# Antibody swaps against a pyrrolo-quinoline quinone repeat domain-containing protein

The target is a pyrrolo-quinoline quinone repeat domain-containing protein, or possibly one domain of it: MVDDTVYVGSYDNSVYALDAVTGMQRWHFETDGGVVSSPAVVDGTVYVGSFDNSVYALDAVTGTQQWRFETHDSVESSPAVVDGTVYIGSNDNYVYALDTATGKQQWCFETDDEVESSPAVVDGTVYVGSHDNSVYALGDGD

The starting antibody Fv, numbered sequentially along its heavy (H:) and light (L:) chains, is: VH: EVQLVQSGPELKKPGASVKVSCKASGYTFTNYAMNWVRQAPGQGLEWMGWINTATGEPTYADDFKGRFVFSLDTSVSTAYLQISSLKAEDTAVYYCERESISGNWGQGTLVTVSS VL: DIQVTQSPSSLSASVGDRVTITCITSTDVFRKINWYQQKPGKVPKLLISGAKYLQPGVPSRFSGSGSGTDFTLTISSLQPEDVATYYCLQLFGLSYTFGQGTKVEIK

Predicted complex (target, then binder):
Amino acid sequence: MVDDTVYVGSYDNSVYALDAVTGMQRWHFETDGGVVSSPAVVDGTVYVGSFDNSVYALDAVTGTQQWRFETHDSVESSPAVVDGTVYIGSNDNYVYALDTATGKQQWCFETDDEVESSPAVVDGTVYVGSHDNSVYALGDGD
Amino acid sequence: EVQLVQSGPELKKPGASVKVSCKASGYTFTNYAMNWVRQAPGQGLEWMGWINTATGEPTYADDFKGRFVFSLDTSVSTAYLQISSLKAEDTAVYYCERESISGNWGQGTLVTVSS
Amino acid sequence: DIQVTQSPSSLSASVGDRVTITCITSTDVFRKINWYQQKPGKVPKLLISGAKYLQPGVPSRFSGSGSGTDFTLTISSLQPEDVATYYCLQLFGLSYTFGQGTKVEIK
Repeated sequence: MVDDTVYVGSYDNSVYALDAVTGMQRWHFETDGGVVSSPAVVDGTVYVGSFDNSVYALDAVTGTQQWRFETHDSVESSPAVVDGTVYIGSNDNYVYALDTATGKQQWCFETDDEVESSPAVVDGTVYVGSHDNSVYALGDGD
Repeated sequence: EVQLVQSGPELKKPGASVKVSCKASGYTFTNYAMNWVRQAPGQGLEWMGWINTATGEPTYADDFKGRFVFSLDTSVSTAYLQISSLKAEDTAVYYCERESISGNWGQGTLVTVSS
Repeated sequence: DIQVTQSPSSLSASVGDRVTITCITSTDVFRKINWYQQKPGKVPKLLISGAKYLQPGVPSRFSGSGSGTDFTLTISSLQPEDVATYYCLQLFGLSYTFGQGTKVEIK
């Protein structure tokens, strides 16, 4: 299969979809801030944070925005997507759990400082670091 | 600078239709959903629903399923609210509001329905 | 739908008084609460988003607090220009819900 696509964020405020073989741009999506978050791609949807304070869900084929979730500060954290939930940190000090289909918040967890690190999910437990010098384990039985 | 400029006031008779426009500028129109909010005279604010400006998919509050239709013309960055079969109780100011924590409202459109 | 009960429906206070307005939701809204000010004949103005985040240009006498189902807007020292109706909005649910409003007047 030669139609692999690479998804990358840029300080020019855009998310790019590039043909992995030719390097040709298939689409781009412009946010209102730099994109240092590494996109996650699951079930035909691209999830990414932006310095415009938002998390975006984009159609992987067309680049069309499916939903947008706005936080109160920049989103540098790269999303983790597991079992219909997007987990992502924000520099507003929160960890967010968002529904993949709708972008609606399922829950949030407040830390004492910015959440720049990218979540890891193991056996239903979300692990994420905060600039408050702690690593949090957030889970179903907590 | 984010601006939402709505169409002017409307005076209608029961049974007519009206279409309110909300023209956006100063941002990427398709990146932010558009809410519609109603305020009847002397009453509080009432959320009517929103439209996804990228996909065109509307979501309506339960009380606004039926005669109220949200639509778009993305080529001119404009959202529309259409109300059919107007009733006296539809008399209100109708606001568009960009879905954002920055709080951007249109100036409101008074729709008056009287015989 | 998530129900929102805002209280009081109206209040009258003197300049310099501390004013509190409450907003109670039927379920946890995870701080997805906005507060709006609407002066007579004007469009609503966002004061506070995310229960506690003051909008730029809003005087520091305004503050928001609360979590779970109980939320408060506080005006630490009421000023004449604060005469308005105040609304909370829950925006956690599939449908958003405004409180019924609180009319604030000067004695």

Every structure and binding outcome here comes from prediction, and none has been measured.

## Step 1

Is L to I at position L:94 expected to increase the binder's affinity for the target? No; no change is expected.

Neither side chain at this CDR-L3 position keeps a steady hold on the target. Elsewhere, H:Y32 gains a hydrogen bond to target R68 (target residues carry no prefix), without evident benefit. The starting design remains the parent sequence, the running best on which each swap is made.

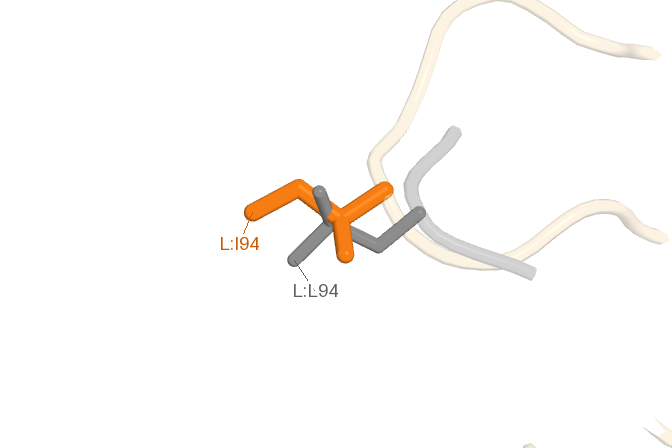
L to I at position L:94, with the old side chain gray and the new one orange; target residues, blue in other close-ups, are too distant to draw. The close-ups each come from a single predicted structure, whose polar contacts are dashed; the text follows the consensus of the predictions, so the two can differ.

## Step 2

Would you expect F to P at position L:30 to destabilise the binder–target complex? No, its stability likely stays the same.

In CDR-L1, proline keeps the backbone hydrogen bond to Q105 but gives up phenylalanine's packing against W107. Its neighbour L:R31 trades a salt bridge with E110 for one with D92, rests against Y94 and hydrogen-bonds to Y96. These gains and losses may cancel, and the parent sequence is unchanged.

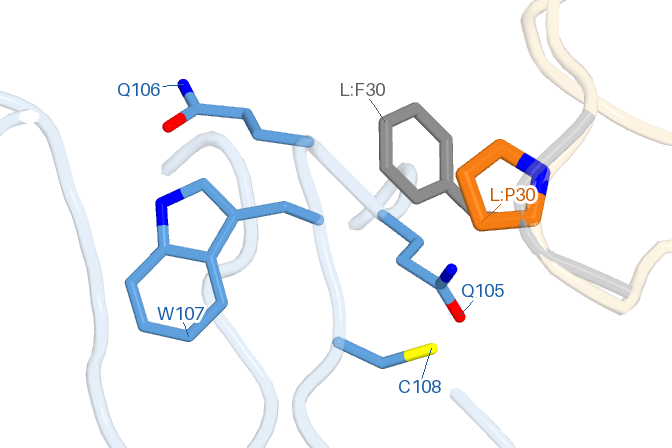
F to P at position L:30, with target Q105, Q106, W107 and C108.

## Step 3

Would K to Q at position L:32 be worth keeping for binding purposes? Yes, predicted binding improves with it.

This CDR-L1 lysine only leans on Q105, while glutamine also hydrogen-bonds to it. A neutral amide can both donate and accept hydrogen bonds, which plausibly suits the target's own amide. L:K52 also gains packing and a hydrogen bond with Y94, though H:S100 loses its bond to E70 and L:F92 its packing against Q105. The swap enters the parent sequence.

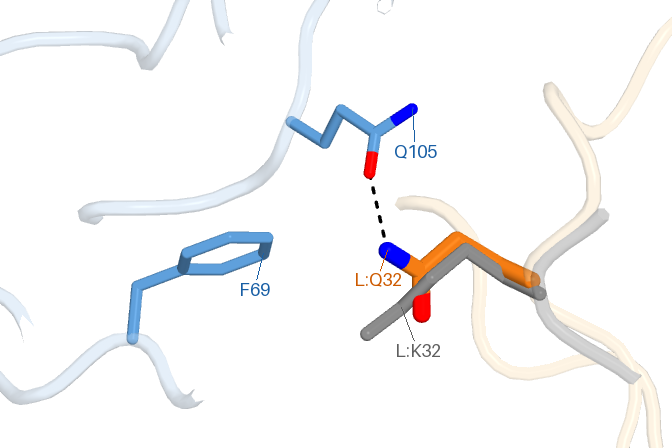
K to Q at position L:32, with target F69 and Q105.

## Step 4

Is S to T at position H:100 expected to increase affinity? No; a large decrease is expected.

The serine, in CDR-H3, now only grazes E70, yet with threonine the antibody cannot be placed reliably on the target. There are no new contacts to interpret, but a branch so near the backbone may disturb the loop where H:I101 bonds to E70. Serine stays.

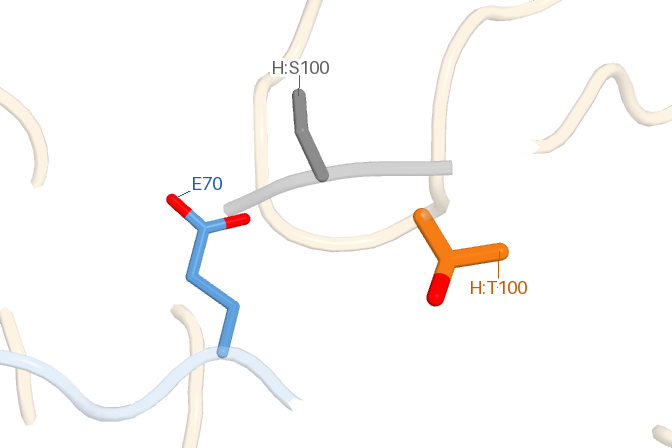
S to T at position H:100, laid onto the earlier design's pose beside target E70.

## Step 5

Would you expect G to E at position L:93 to destabilise the complex? Yes, the complex is likely destabilised.

This CDR-L3 glycine lies at the edge of contact with K104. Glutamate offers an opposite charge but forms no salt bridge, and L:K52 loses its hydrogen bond to Y94. The loop may need glycine's backbone freedom, and the swap is dropped.

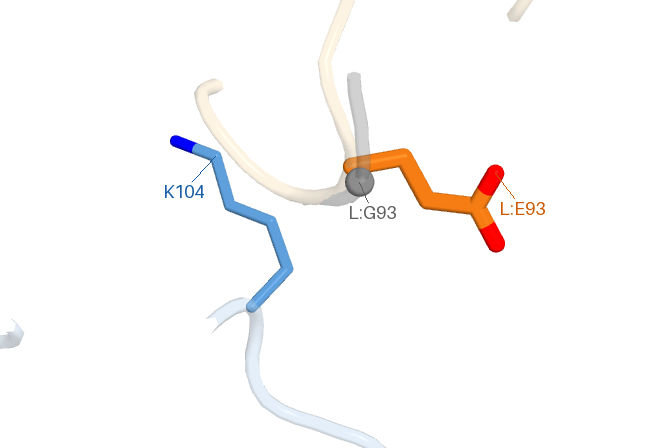
G to E at position L:93, with target K104.

## Step 6

If Y to S at position L:96 were adopted, would it be worth keeping? No, predicted binding declines with it.

Tyrosine reaches from CDR-L3 to hydrogen-bond with K104, whereas the serine variant has no dependable modelled pose. Both residues carry a hydroxyl, but serine is probably too short to deliver it to the same place. The parent sequence keeps tyrosine.

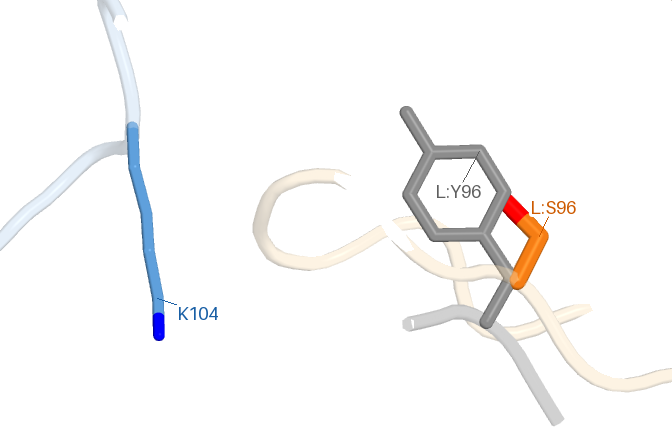
Y to S at position L:96, with target K104.

## Step 7

Is R to H at position L:31 expected to increase affinity? Yes, an increase is expected.

In CDR-L1, arginine hydrogen-bonds to Y94 and forms a salt bridge with E110. Histidine instead nestles against target Y94 and Y96 and hydrogen-bonds to the latter, suggesting that a compact polar ring suits this aromatic patch better than a long charged chain.

The surroundings shift too: L:F30 gains packing with C108, and L:F92 returns to Q105. Meanwhile Q105 loses its bond to the L:F30 backbone and its packing with L:Q32, and the L:K52 bond to Y94 disappears. Histidine is carried forward alongside L:Q32.

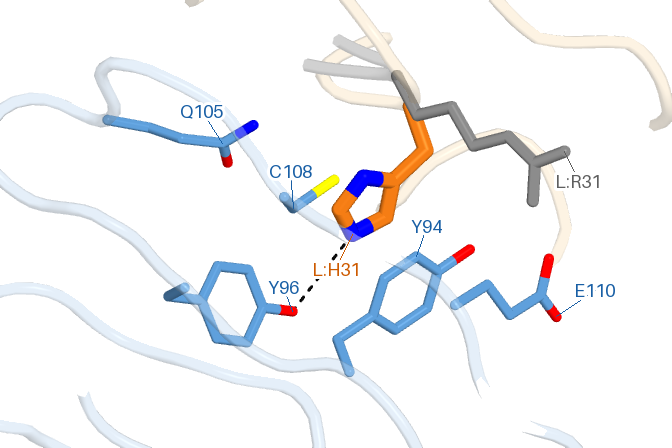
R to H at position L:31, with target Y94, Y96, Q105, C108 and E110.

## Step 8

Would you expect S to L at position L:49 to destabilise the complex? Yes, the complex is likely destabilised, and severely.

Although it belongs to the framework, this serine hydrogen-bonds to target H72. With leucine, no trustworthy arrangement of the complex emerges. Its side chain cannot make that bond and may be too bulky for the space, so serine is retained.

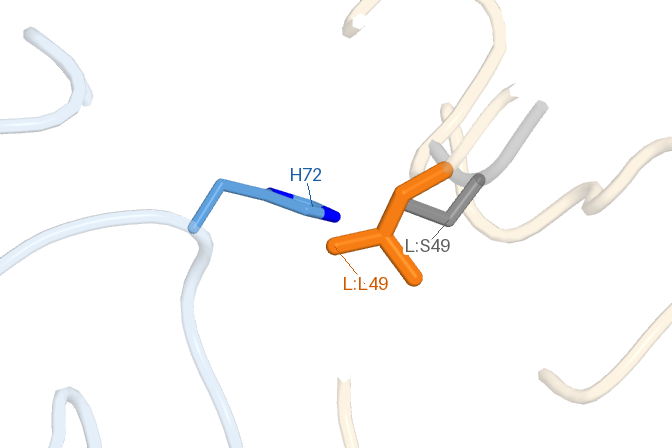
S to L at position L:49, with target H72.

## Step 9

Would I to T at position H:101 be worth keeping for binding? Not especially; predicted binding barely changes.

Both residues press against E70 from CDR-H3 and bond to it through their backbone. Threonine adds a side-chain hydrogen bond to E70, but target H72 loses both isoleucine's packing and its bond with L:S49. The trade appears roughly even, and isoleucine remains.

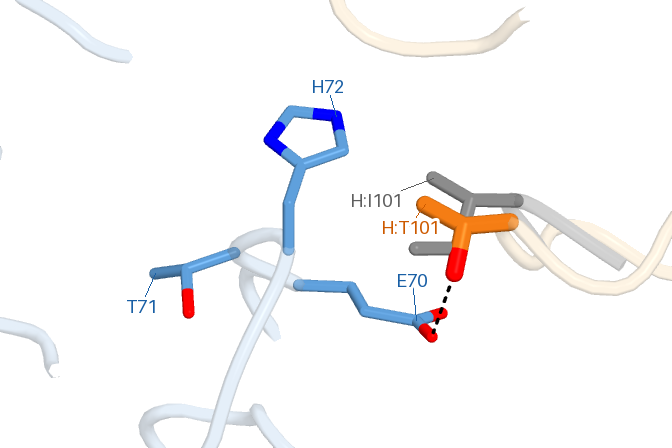
I to T at position H:101, with target E70, T71 and H72.

## Step 10

Is Y to L at position H:32 expected to increase affinity? No; a steep decrease is expected.

This CDR-H1 tyrosine lies against R68 and hydrogen-bonds to D32. Leucine preserves only the packing, and neighbouring H:N31 loses its bond to the E30 backbone. K104 gains packing from H:W50 and a salt bridge from H:E99, but these apparently cannot make up for the polar contacts lost along CDR-H1. The swap is discarded.

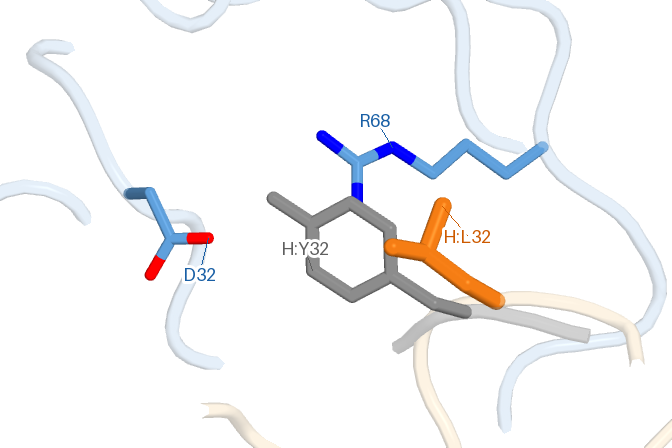
Y to L at position H:32, with target D32 and R68.

## Step 11

Would you expect A to L at position H:54 to destabilise the complex? Yes, the complex is likely far less stable.

Alanine's methyl group sits against Q65 from CDR-H2. The leucine variant yields no convincing placement on the target, perhaps because this close approach leaves no room for a larger side chain. Alanine stays.

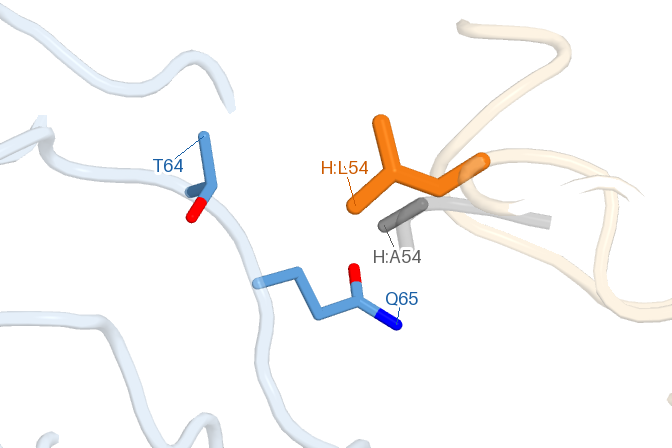
A to L at position H:54, with target T64 and Q65.

## Step 12

If L to I at position L:94 were adopted in the current parent sequence, would it be worth keeping? Not especially; computed binding hardly moves.

Unlike in step 1, leucine now rests against T102 and K104. Isoleucine keeps only the K104 contact, which suggests that touching T102 adds little. The swap is not carried forward.

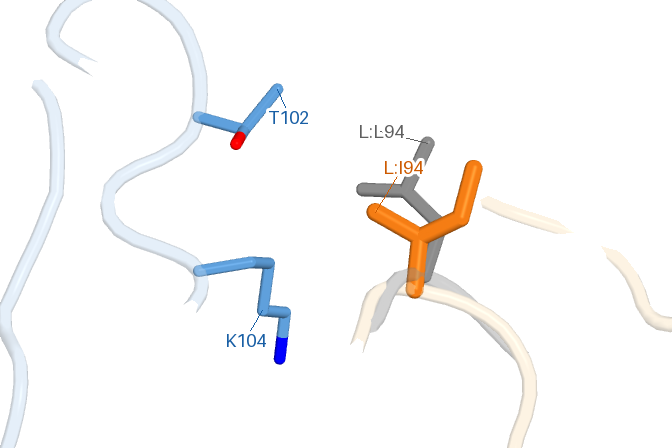
L to I at position L:94, with target T102 and K104.

## Step 13

Is F to V at position L:92 expected to increase affinity? No; a decrease is expected.

The CDR-L3 phenylalanine lies against Q105, while the smaller valine merely brushes K104. L:F30 picks up packing with Q105 and Q106, but that seems not to replace the reach and broad surface of the lost ring. Phenylalanine is retained.

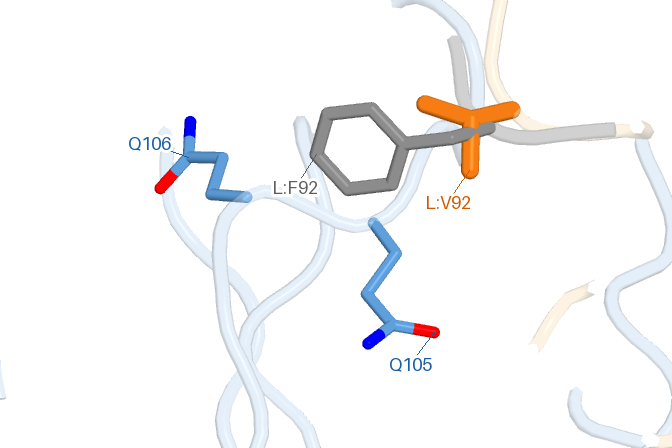
F to V at position L:92, with target Q105 and Q106.

## Step 14

Would you expect T to K at position H:28 to destabilise the complex? No, stability likely stays about the same.

Threonine in CDR-H1 only skims D32, and lysine makes similarly faint contact with F29 and E30. Despite the acidic residues nearby, no salt bridge forms, so this position is probably peripheral. The parent sequence is unchanged.

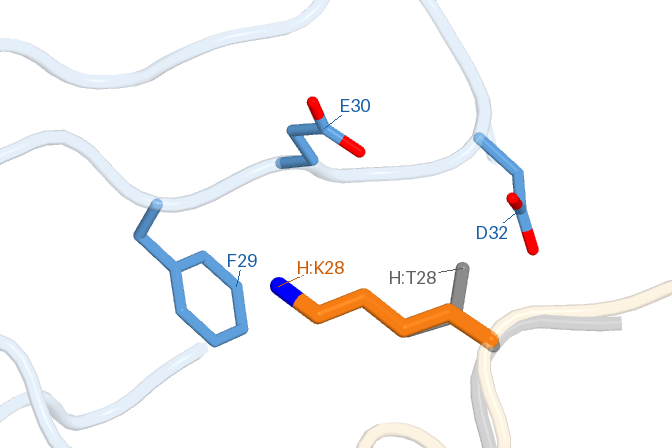
T to K at position H:28, with target F29, E30 and D32.

## Step 15

Would A to T at position H:54 be worth keeping for binding? No, modelled binding declines with it.

Alanine's packing against Q65 gives way to glancing contact with T64 and Q65. H:N52 loses its hydrogen bond to the Q66 backbone, and L:L94 its packing with K104. Together with leucine's larger penalty in step 11, this suggests a tight spot where the cost grows with size. Alanine again stays.

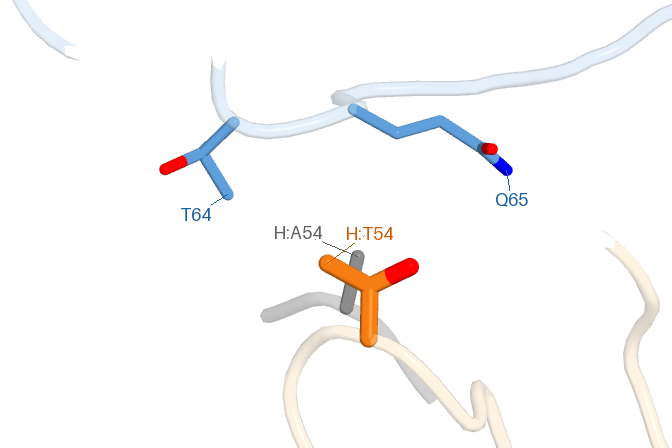
A to T at position H:54, with target T64 and Q65.

## Step 16

Is S to R at position H:100 expected to increase affinity? No; a decrease is expected.

Arginine replaces serine's light touch on E70 with packing against F69, but the backbone bond from H:I101 to E70 is lost. The smaller threonine fares worse against its own parent sequence in step 4, so size alone is an unlikely explanation. Both swaps may distort a loop shape that serine permits, and serine is kept.

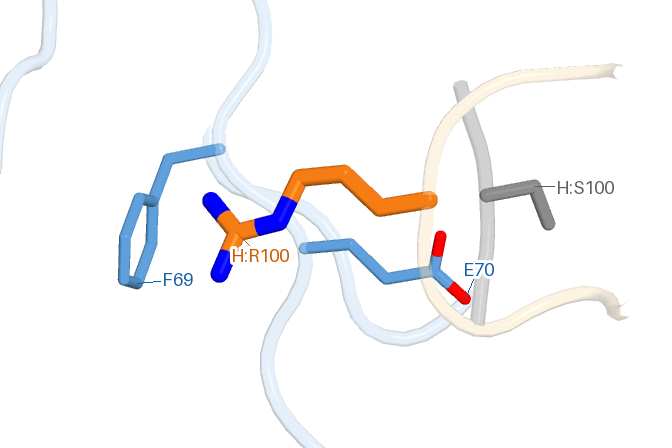
S to R at position H:100, with target F69 and E70.

## Step 17

Would you expect N to R at position H:31 to destabilise the complex? No, the complex is likely stabilised.

In CDR-H1, asparagine hydrogen-bonds to the E30 backbone. Arginine preserves that bond, forms a salt bridge with D32 and lies along T31, Y56 and R68, while its backbone bonds to Q65 and R68. Its length and charge plausibly let it cover this surface and pair with the acid.

H:Y32 loses its bond to D32, and H:W50 and H:E99 engage K104. Those K104 gains also appear in step 10, so arginine's own contacts are the likelier source of the benefit. The swap is kept.

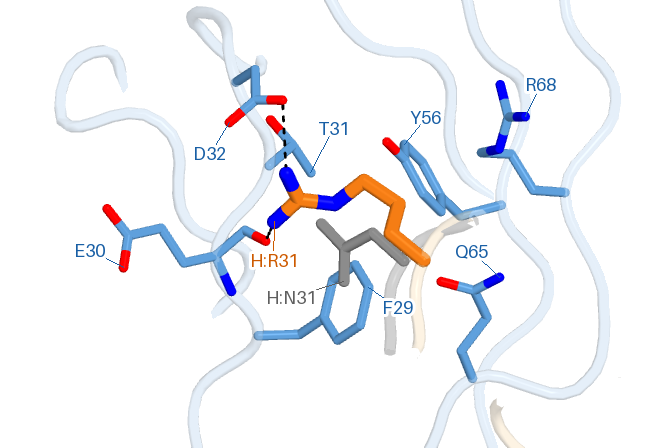
N to R at position H:31, with target F29, E30, T31, D32, Y56, Q65 and R68.

## What this target wants from a binder

The best design combines K to Q at position L:32, R to H at position L:31 and N to R at position H:31. It is predicted to bind far better than the starting antibody, through a confidently modelled interface.

Its sequence is: VH: EVQLVQSGPELKKPGASVKVSCKASGYTFTRYAMNWVRQAPGQGLEWMGWINTATGEPTYADDFKGRFVFSLDTSVSTAYLQISSLKAEDTAVYYCERESISGNWGQGTLVTVSS VL: DIQVTQSPSSLSASVGDRVTITCITSTDVFHQINWYQQKPGKVPKLLISGAKYLQPGVPSRFSGSGSGTDFTLTISSLQPEDVATYYCLQLFGLSYTFGQGTKVEIK

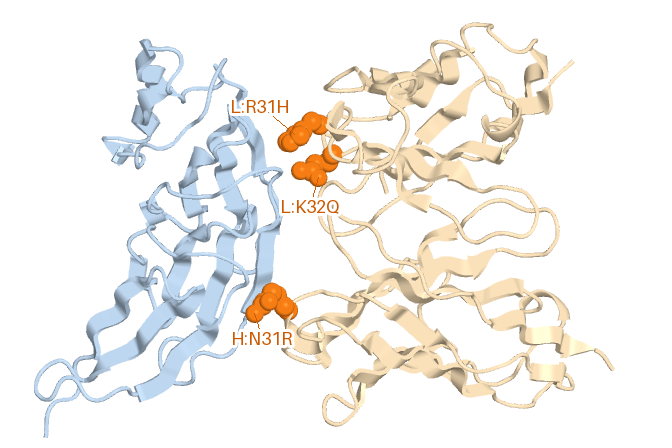
The whole final complex, with the target pale blue, the binder pale orange and the side chains that differ from the start as orange spheres.

In the heavy chain, the predictions favour a long, positive side chain at H:31 that reaches D32, and tyrosine over leucine at H:32 beside R68. They also favour preserving the bonds from H:N52 to the Q66 backbone and from the H:101 backbone to E70. Either isoleucine or threonine serves at H:101.

In the light chain, they favour a polar ring at L:31 against target Y94 and Y96, with a neutral amide at L:32 and a large aromatic at L:92 around Q105. Tyrosine at L:96 supplies the reach to bond with K104, which H:W50 and H:E99 also hold in the final model.

The predictions disfavour extra bulk at H:A54, H:S100, L:S49 and L:G93, even where the existing residue hardly meets the target. Placing a charge near an opposite one, as at L:93 or H:28, brings no predicted gain in these cases, where no salt bridge forms.